# An antibody Fv on the strands and C-terminal helix of a bacterial protein

The surface covered by this antibody Fv ran across several strands, over an acidic loop and along a helix to the end of the target chain. It mixed exposed hydrophobic side chains with aspartates and glutamates, and it belonged to a cytoplasmic protein from Gammaproteobacteria. Every structure and every verdict on binding here came from computation, and none was measured.

The target sequence: MAWELESLSKCLSSNANWNVSIDGDCLSITDEDGLDAYVAISGDQILVETLLFATDTVTDVAALNEQILRTHQFVPLTTVAITAIEGQSYYMAFGALSARSTEDSVLLEVETLFANVPVLLQAYAEYLN

The starting Fv: VH: QVQLVQSGAEVKKPGSSVKVSCKASGYSFNIYSIHWVRQAPGQGLEWMGIIDLLSGRIYYNQRFKGRVTITADESTSTAYMELSSLRSEDTAVYYCARSALTGTRLQYWGQGTLVTVSS VL: DIVMTQTPLSLSVTPGQPASISCRSSQSLLQTRWFSHLHWYLQKPGQSPQLLIYKISNRYSGVPDRFSGSGSGTDFTLKISRVEAEDVGVYYCMQGLQTPPTFGQGTKLEIK

Structure prediction before any mutation:
């Protein structure tokens, strides 16, 4: 059976350190440190996403993009992309899971995304204004 | 448990400076942001500035016209806010507060430091 | 700067009765789920402010379910379904969308 928002919310709420709520067509998750992530079901995928920073805060976008491309394979379970939101571009950390993923895989993906955020921000800090 | 403990109350003369400290404990200091917010007697809250402790970037509210200096010392897990050229209207309680690096909400607050500016 | 306007500025409520506080921003705070940077704080007498509701409608850890937040665009509301004595204090809304972050003037809640 495919995941639905309610069953996904129940799964993610099993982690006592997270605050999980339904936010329209997605889930909002806050960890104990106050980091935010969003989880959505998109066709055959479960997407776990969080924004890192706007592209206009980056001093040398081409240099950062090359750094990301050369290094993101070493970031477990999380990738980095540029996405457009309301006409502005942002660097985004995200993971994509099969809609057939187990509960354990969903929990691990979210946990790993939260753990990666400060690591990524530290790794990219020299490129920010 | 997360704690932000601020330095004690101060009485200052107009034209002088004050430096308020905010010592953090119970978490990894350098992966969060520290904000400074003040509250004049009987008044609301006014945001003064932020230090991103991971990158070291600092942003100030331009209302203070360069009178605010925010610094941090990672070895002692302490953030500082210095307000110079003090005026009587700078009499307020000064708070430090913590947010996540990518968030804007202030989850943990210090106890506040009363700064009284009088001649 | 985005101006945050709260109404009423003072509220006197009989225990067990509901309360409602309005917060209006001078420009829209909602563009997507990513930019729901409207938060509510409670400052109890003699205490520092404490986070109550974040991102419009999410209760912070330990906040009773009698508190709820709602709104969109420029108009936001904090509701208390049944006011208790411990709810006394000053309530502030805050926008974190634009630098500088700004607070409403505060709404003082008292018990009749």
């Amino acid at each position: 059976m495919a995941w639905e928002l309610e069953s996904l919310s129940k799964c993610l709420s099993s982690n006592a350190n997270w605050n999980v709520s339904i936010d329209g067509d997605c889930l909002s998750i806050t960890d104990e440190d106050g980091l935010d992530a969003y989880v959505a079901i998109s066709g055959d995928q479960i997407l776990v996403e969080t924004l890192l920073f706007a592209t206009d805060t980056v001093t040398d976008v081409a240099a950062l993009n090359e750094q990301i491309l050369r290094t993101h394979q070493f970031v477990p379970l999380t990738t980095v992309a540029i996405t457009a939101i309301e006409g502005q571009s942002y660097y985004m950390a995200f993971g994509a899971l099969s809609a057939r993923s187990t509960e354990d895989s969903v929990l691990l993906e979210v946990e790993t995304l939260f753990a990666n955020v400060p690591v990524l921000l530290q790794a990219y800090a020299e490129y920010l204004n | 448990q997360v704690q932000l403990v601020q330095s004690g109350a101060e009485v200052k003369k107009p034209g002088s400076s004050v430096k308020v400290s905010c010592k953090a404990s119970g978490y990894s200091f350098n992966i969060y942001s520290i904000h400074w917010v003040r509250q004049a007697p009987g008044q609301g809250l006014e945001w003064m500035g932020i230090i991103d402790l991971l990158s070291g970037r600092i942003y100030y509210n331009q209302r203070f016209k360069g009178r605010v200096t925010i610094t941090a010392d990672e070895s002692t897990s302490t953030a500082y806010m210095e307000l110079s050229s003090l005026r009587s209207e700078d009499t307020a309680v000064y708070y430090c507060a913590r947010s996540a690096l990518t968030g804007t909400r202030l989850q943990y607050w210090g106890q506040g430091t009363l700064v009284t500016v009088s001649s | 700067d985005i101006v945050m306007t709260q109404t009423p500025l003072s509220l006197s409520v009989t225990p067990g009765q509901p309360a409602s506080i309005s917060c209006r921003s001078s420009q829209s705070l909602l563009q997507t789920r990513w930019f729901s940077h409207l938060h509510w704080y409670l400052q109890k007498p003699g205490q520092s402010p404490q986070l109550l509701i974040y991102k419009i409608s999410n209760r912070y850890s330990g906040v009773p379910d009698r508190f709820s937040g709602s709104g969109s665009g420029t108009d936001f509301t904090l509701k208390i379904s049944r006011v208790e004595a411990e709810d006394v204090g000053v309530y502030y809304c805050m926008q974190g969308l634009q630098t500088p972050p700004t607070f409403g003037q505060g709404t003082k809640l008292e018990i009749k």

Numbering runs sequentially along each chain, without an antibody scheme. Binder residues carry VH or VL, and all others belong to the target.

At the start, VL lay mainly over the strands, with VL Trp34 against Tyr38, Leu51 and Ile85. CDR-H3 sat near Gly34 and Asp36, while CDR-H1 and CDR-H2 reached the helix. Each step was compared with the parent sequence, meaning the best design up to that point.

## CDR-L1, CDR-H1 and their neighbours

Step 1, VL R33P, left predicted binding about where it was. This CDR-L1 arginine had rested against Cys26 and Tyr38, with its backbone hydrogen-bonded to Tyr38. Proline gave up Cys26 but preserved the interactions with Tyr38, suggesting that the long charged side chain was dispensable. The parent sequence stayed.

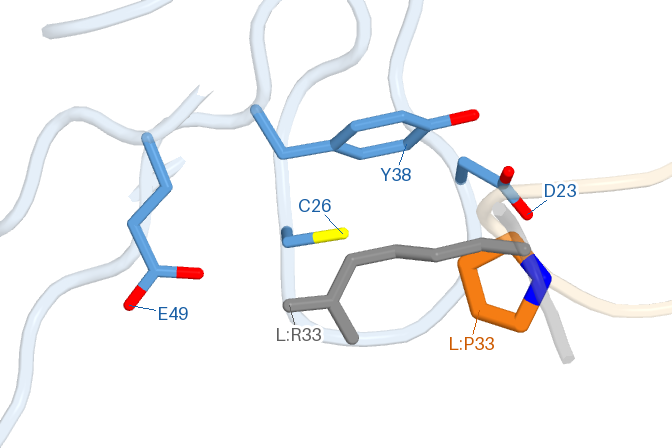
VL R33P is shown with the old side chain in gray, the new one in orange, and target Asp23, Cys26, Tyr38 and Glu49 in blue. In every panel, a dashed line is a polar contact in that particular model; a bond that most other predictions lack is treated as absent in the text.

In step 2, VH Y32F gave a predicted gain. The CDR-H1 tyrosine had both leaned on Asp33 and hydrogen-bonded to it, whereas phenylalanine kept only the ring contact. Perhaps the hydroxyl's bond did not repay the cost of shedding water, though the contacts alone did not explain the gain. The mutation was carried forward.

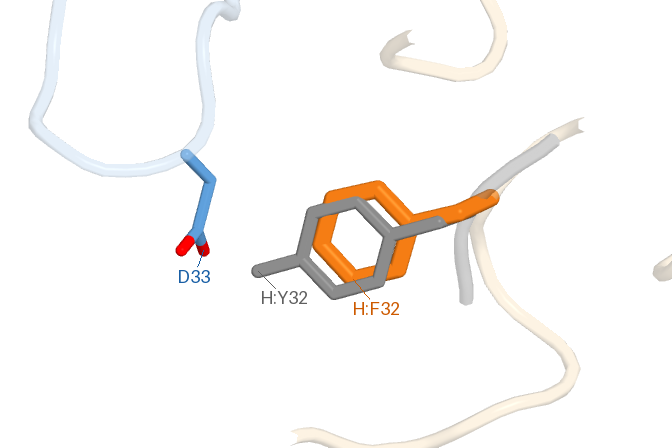
VH Y32F is shown beside target Asp33.

Step 3, VH S28I, made no appreciable difference to the prediction. Neither serine nor isoleucine held a lasting contact with the target from this CDR-H1 position, and the mutation was set aside.

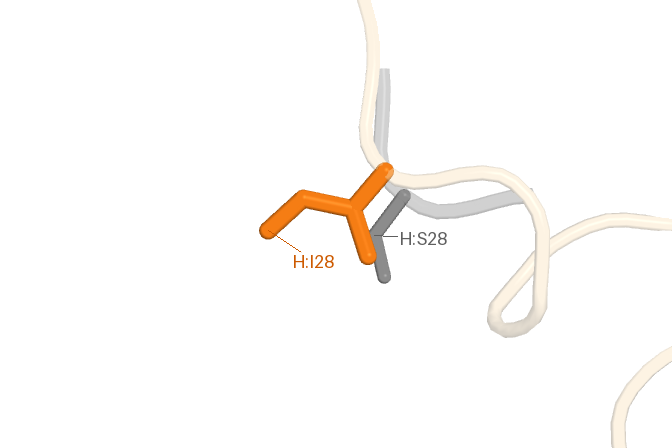
VH S28I is shown with no target residue near enough to draw.

Step 4 combined VH N30S with VH R105E and produced a large predicted loss. VH Asn30 had made no stable contact, but VH Arg105 in CDR-H3 had formed a salt bridge with Asp36 and a hydrogen bond to the Gly34 backbone. The mutant could not be placed reliably on the target. Repulsion between the new glutamate and Asp36 was a plausible cause, although the pairing left the blame unassigned. Both mutations were dropped.

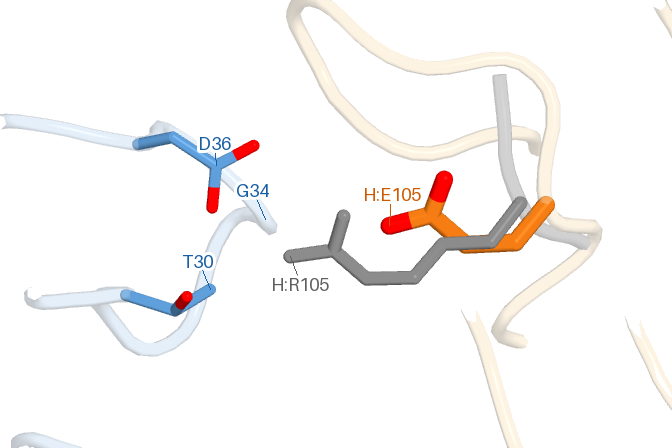
VH R105E is shown with target Thr30, Gly34 and Asp36.

Step 5 paired VH S28I with VL L30P and yielded a far better predicted binder. The isoleucine now grazed Pro118 and Gln122, while the CDR-L1 proline only brushed Glu86, where leucine had rested. Elsewhere, VH Ile31 gained Leu121, VH Phe32 gained Leu35, and VH Leu54 traded Gln122 for Ala125, as some other contacts lapsed.

Since VH S28I alone had been neutral, the proline appeared to make the difference, by itself or together with the isoleucine. Proline restricts the backbone and may have steadied the loop. Both mutations entered the parent sequence.

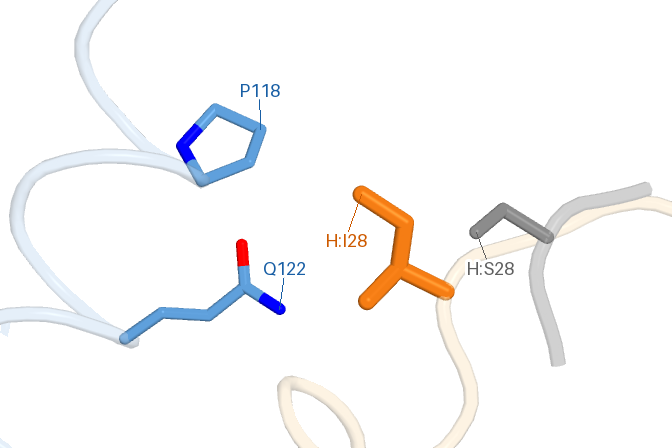
VH S28I is shown with target Pro118 and Gln122.

With VL I56V in step 6, predicted binding held level. Neither residue engaged the target steadily from this CDR-L2 position, so trimming a carbon apparently cost little. The parent sequence kept isoleucine.

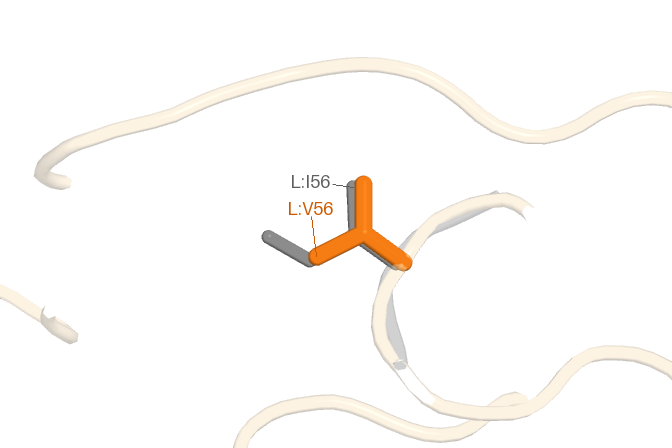
VL I56V is shown without target residues, none being close enough.

Step 7 introduced VL T32H, and the prediction hardly moved. Threonine had lain against Glu86, and the larger histidine reached Ile85 as well. A salt bridge also appeared between VH Arg98 and Asp33. These added contacts brought no evident advantage, and histidine was not retained.

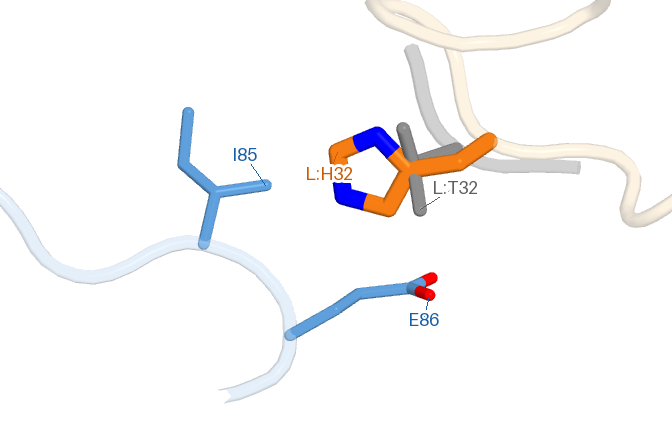
VL T32H is shown next to target Ile85 and Glu86.

## CDR-H2 at the C-terminus, CDR-L1 on the strands

In step 8, VH R57Q was predicted to destabilize the complex. The CDR-H2 arginine had hydrogen-bonded to the backbones of Asp56 and Asn129 while lying against Thr57 and Asn129. Glutamine merely skimmed the latter pair, and VH Ser55 lost its contact with Asn129. Farther away, VL Tyr54 lost its hydrogen bond to Asn19. Which change mattered, if any, was unclear, and arginine stayed.

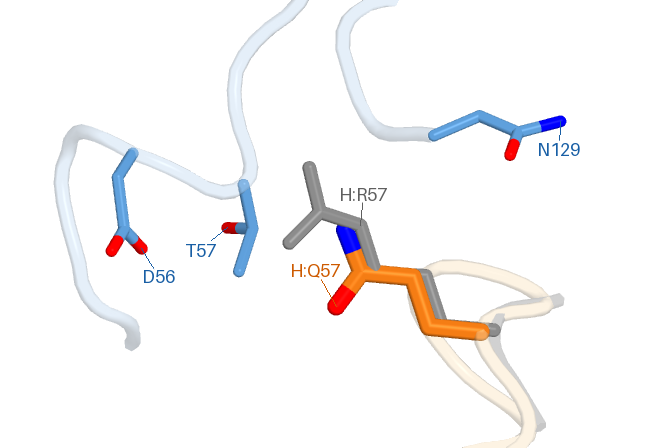
VH R57Q is shown with target Asp56, Thr57 and Asn129.

Step 9, VL R33V, gave neither a predicted gain nor a loss. In this parent sequence the arginine had a salt bridge to Glu49. Valine surrendered it but still touched Cys26 and Tyr38 and kept the backbone hydrogen bond to Tyr38. As with proline, a compact nonpolar residue seemed sufficient, though it was not adopted.

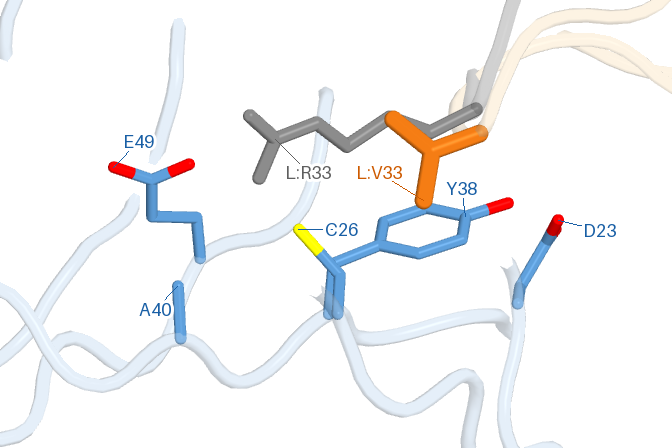
VL R33V is shown among target Asp23, Cys26, Tyr38, Ala40 and Glu49.

VH R57N, in step 10, was about as good a predicted binder as the parent sequence. Asparagine let go of Asp56 and Thr57 but remained against Asn129, hydrogen-bonded to its backbone. A positive charge therefore seemed unnecessary here. The parent sequence was unchanged.

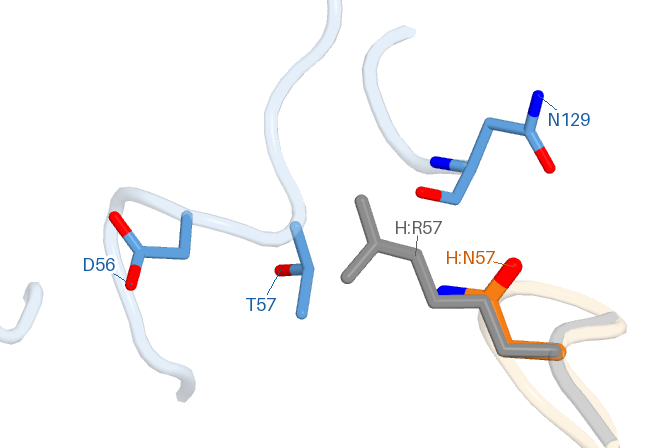
VH R57N is shown with target Asp56, Thr57 and Asn129.

## Around CDR-H3 and the acidic loop

Step 11 joined VH R57S to VH R105Y and was predicted to diminish binding. Serine kept only the hydrogen bond to the Asn129 backbone. Tyrosine bonded to the Gly34 backbone but, being uncharged, could not replace the salt bridge to Asp36. The hydrophobic contacts of VH Ile31 with Leu121 and VH Phe32 with Leu35 also disappeared. Losing the charge pair may have mattered, but neither mutation was tested alone, and neither was kept.

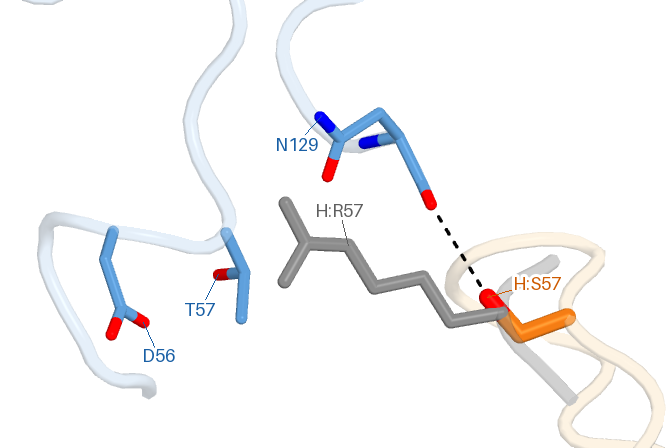
VH R57S is shown with target Asp56, Thr57 and Asn129.

In step 12, VH S99Q was predicted to boost binding greatly. Neither serine nor glutamine made a persistent target contact, yet the neighbouring residues shifted. VH Ala100 settled against Gly34, and VH Leu101 formed a main-chain hydrogen bond with the backbone of Asp33. Some hydrophobic contacts were lost, including VH Leu101 with Leu121 and VH Thr102 with Leu51.

One reading was that glutamine supported CDR-H3 from within, favoring a shape that paired with the target's backbone. The mutation joined the parent sequence.

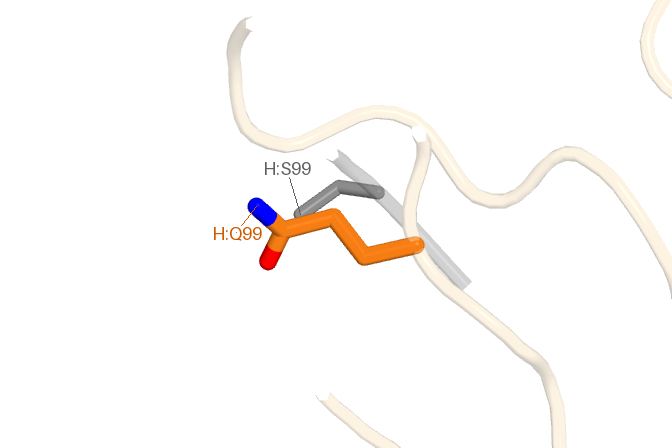
VH S99Q is shown with no target residue within drawing range.

Step 13, VH I28V together with VH R105N, made a poorer predicted binder. Valine touched Gln122 just as isoleucine had. The short, neutral asparagine, however, lost both the Asp36 salt bridge and the hydrogen bond to the Gly34 backbone. The contacts pointed toward VH R105N without isolating it, and the pair was discarded.

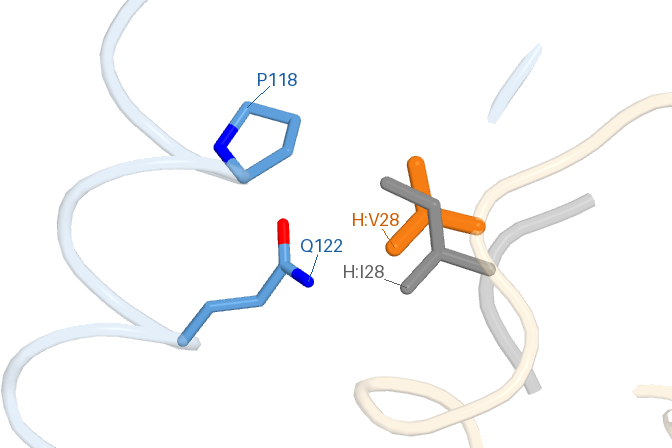
VH I28V is shown near target Pro118 and Gln122.

## CDR-H2 and CDR-L2

Step 14 brought in VH L54R and VH S55R, with little effect on predicted binding. VH Arg54 kept the leucine's contacts with Leu121 and Leu128, presumably through its aliphatic stem, but lost Ala125. VH Arg55 extended beyond Asn129 to Thr57 and Leu128 and hydrogen-bonded to the Asn129 backbone. The mutations may have offset each other or each been neutral, and neither went forward.

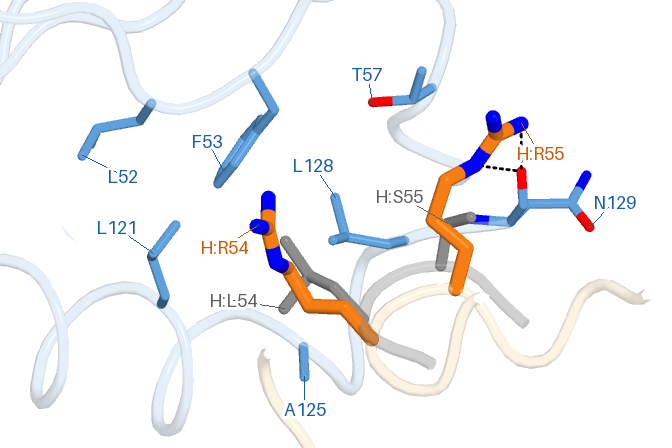
VH L54R and VH S55R are shown with target Leu52, Phe53, Thr57, Leu121, Ala125, Leu128 and Asn129.

The modelled complex was about equally stable after step 15, VL K55R. The CDR-L2 lysine had formed a salt bridge with Asp36 and a hydrogen bond with Tyr38. Arginine preserved these and added hydrogen bonds to Ser28 and Thr30. Either cation seemed to suit the site, and lysine remained.

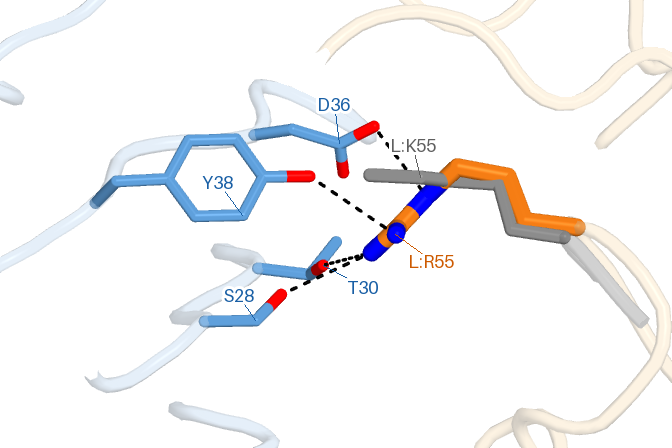
VL K55R is shown with target Ser28, Thr30, Asp36 and Tyr38.

Step 16, VH R57T, was predicted to be neutral. Arginine had rested on Asn129 and bonded to its backbone, whereas threonine scarcely reached it. That bond was thus apparently dispensable in this parent sequence, and the local contacts did not explain why glutamine had fared worse in an earlier one. Threonine was not carried forward.

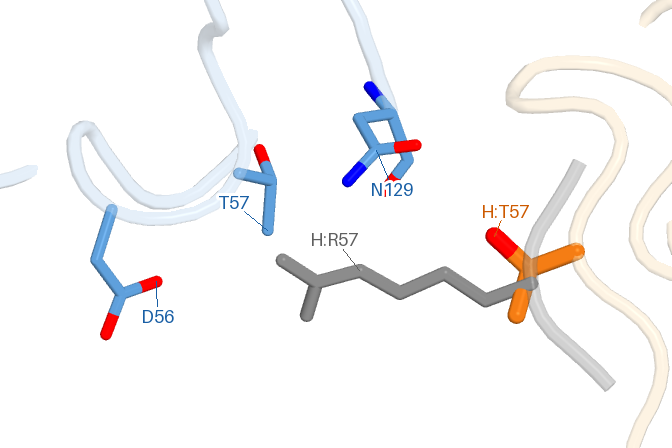
VH R57T is shown with target Asp56, Thr57 and Asn129.

In step 17, VH S55M left predicted binding essentially unchanged. Methionine exchanged the serine's contact with Asn129 for contacts with Thr57 and Leu128. As with arginine at this position, a longer reach brought no evident benefit, and serine stayed.

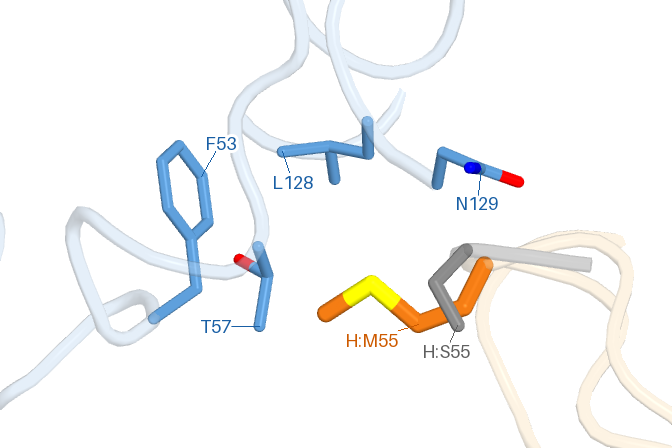
VH S55M is shown with target Phe53, Thr57, Leu128 and Asn129.

## The interface as a whole

The best design overall came from step 12 and carried VH S28I, VH Y32F, VH S99Q and VL L30P. It was a far better predicted binder than the start, with a confidently modelled interface.

Its sequence: VH: QVQLVQSGAEVKKPGSSVKVSCKASGYIFNIFSIHWVRQAPGQGLEWMGIIDLLSGRIYYNQRFKGRVTITADESTSTAYMELSSLRSEDTAVYYCARQALTGTRLQYWGQGTLVTVSS VL: DIVMTQTPLSLSVTPGQPASISCRSSQSLPQTRWFSHLHWYLQKPGQSPQLLIYKISNRYSGVPDRFSGSGSGTDFTLKISRVEAEDVGVYYCMQGLQTPPTFGQGTKLEIK

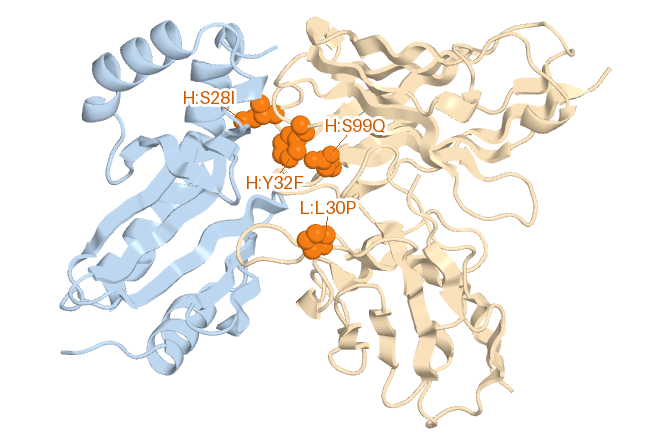
The whole final complex is shown with the target in pale blue, the binder in pale orange, and side chains that differ from the start as orange spheres.

So what did this target want? Around Asp36, the predictions favored positive charge, supplied by VH Arg105 and by lysine or arginine at VL 55. Beside it, VH Leu101 and VH Thr102 paired with the backbone of the acidic loop, and phenylalanine was preferred to tyrosine at VH 32. The largest predicted gains came with residues that made little or no direct contact and may have shaped the loops: VH Gln99, and VL Pro30 together with VH Ile28.

Hydrophobic side chains carried much of the remaining modelled interface. VH Ile31 and VH Leu54 covered the helix around Leu121, while VL Trp34 and VL Phe35 covered Leu51 and Ile85, although of these only VH Leu54 was varied. VL 32, VL 33 and VH 55 accepted other side chains without a predicted gain, and VH 57 accepted arginine, asparagine or threonine.

The predictions argued against glutamine at VH 57 and against replacing VH Arg105. That arginine was only changed alongside another mutation, but every design lacking it was a poorer predicted binder, most severely the one that put glutamate in its place.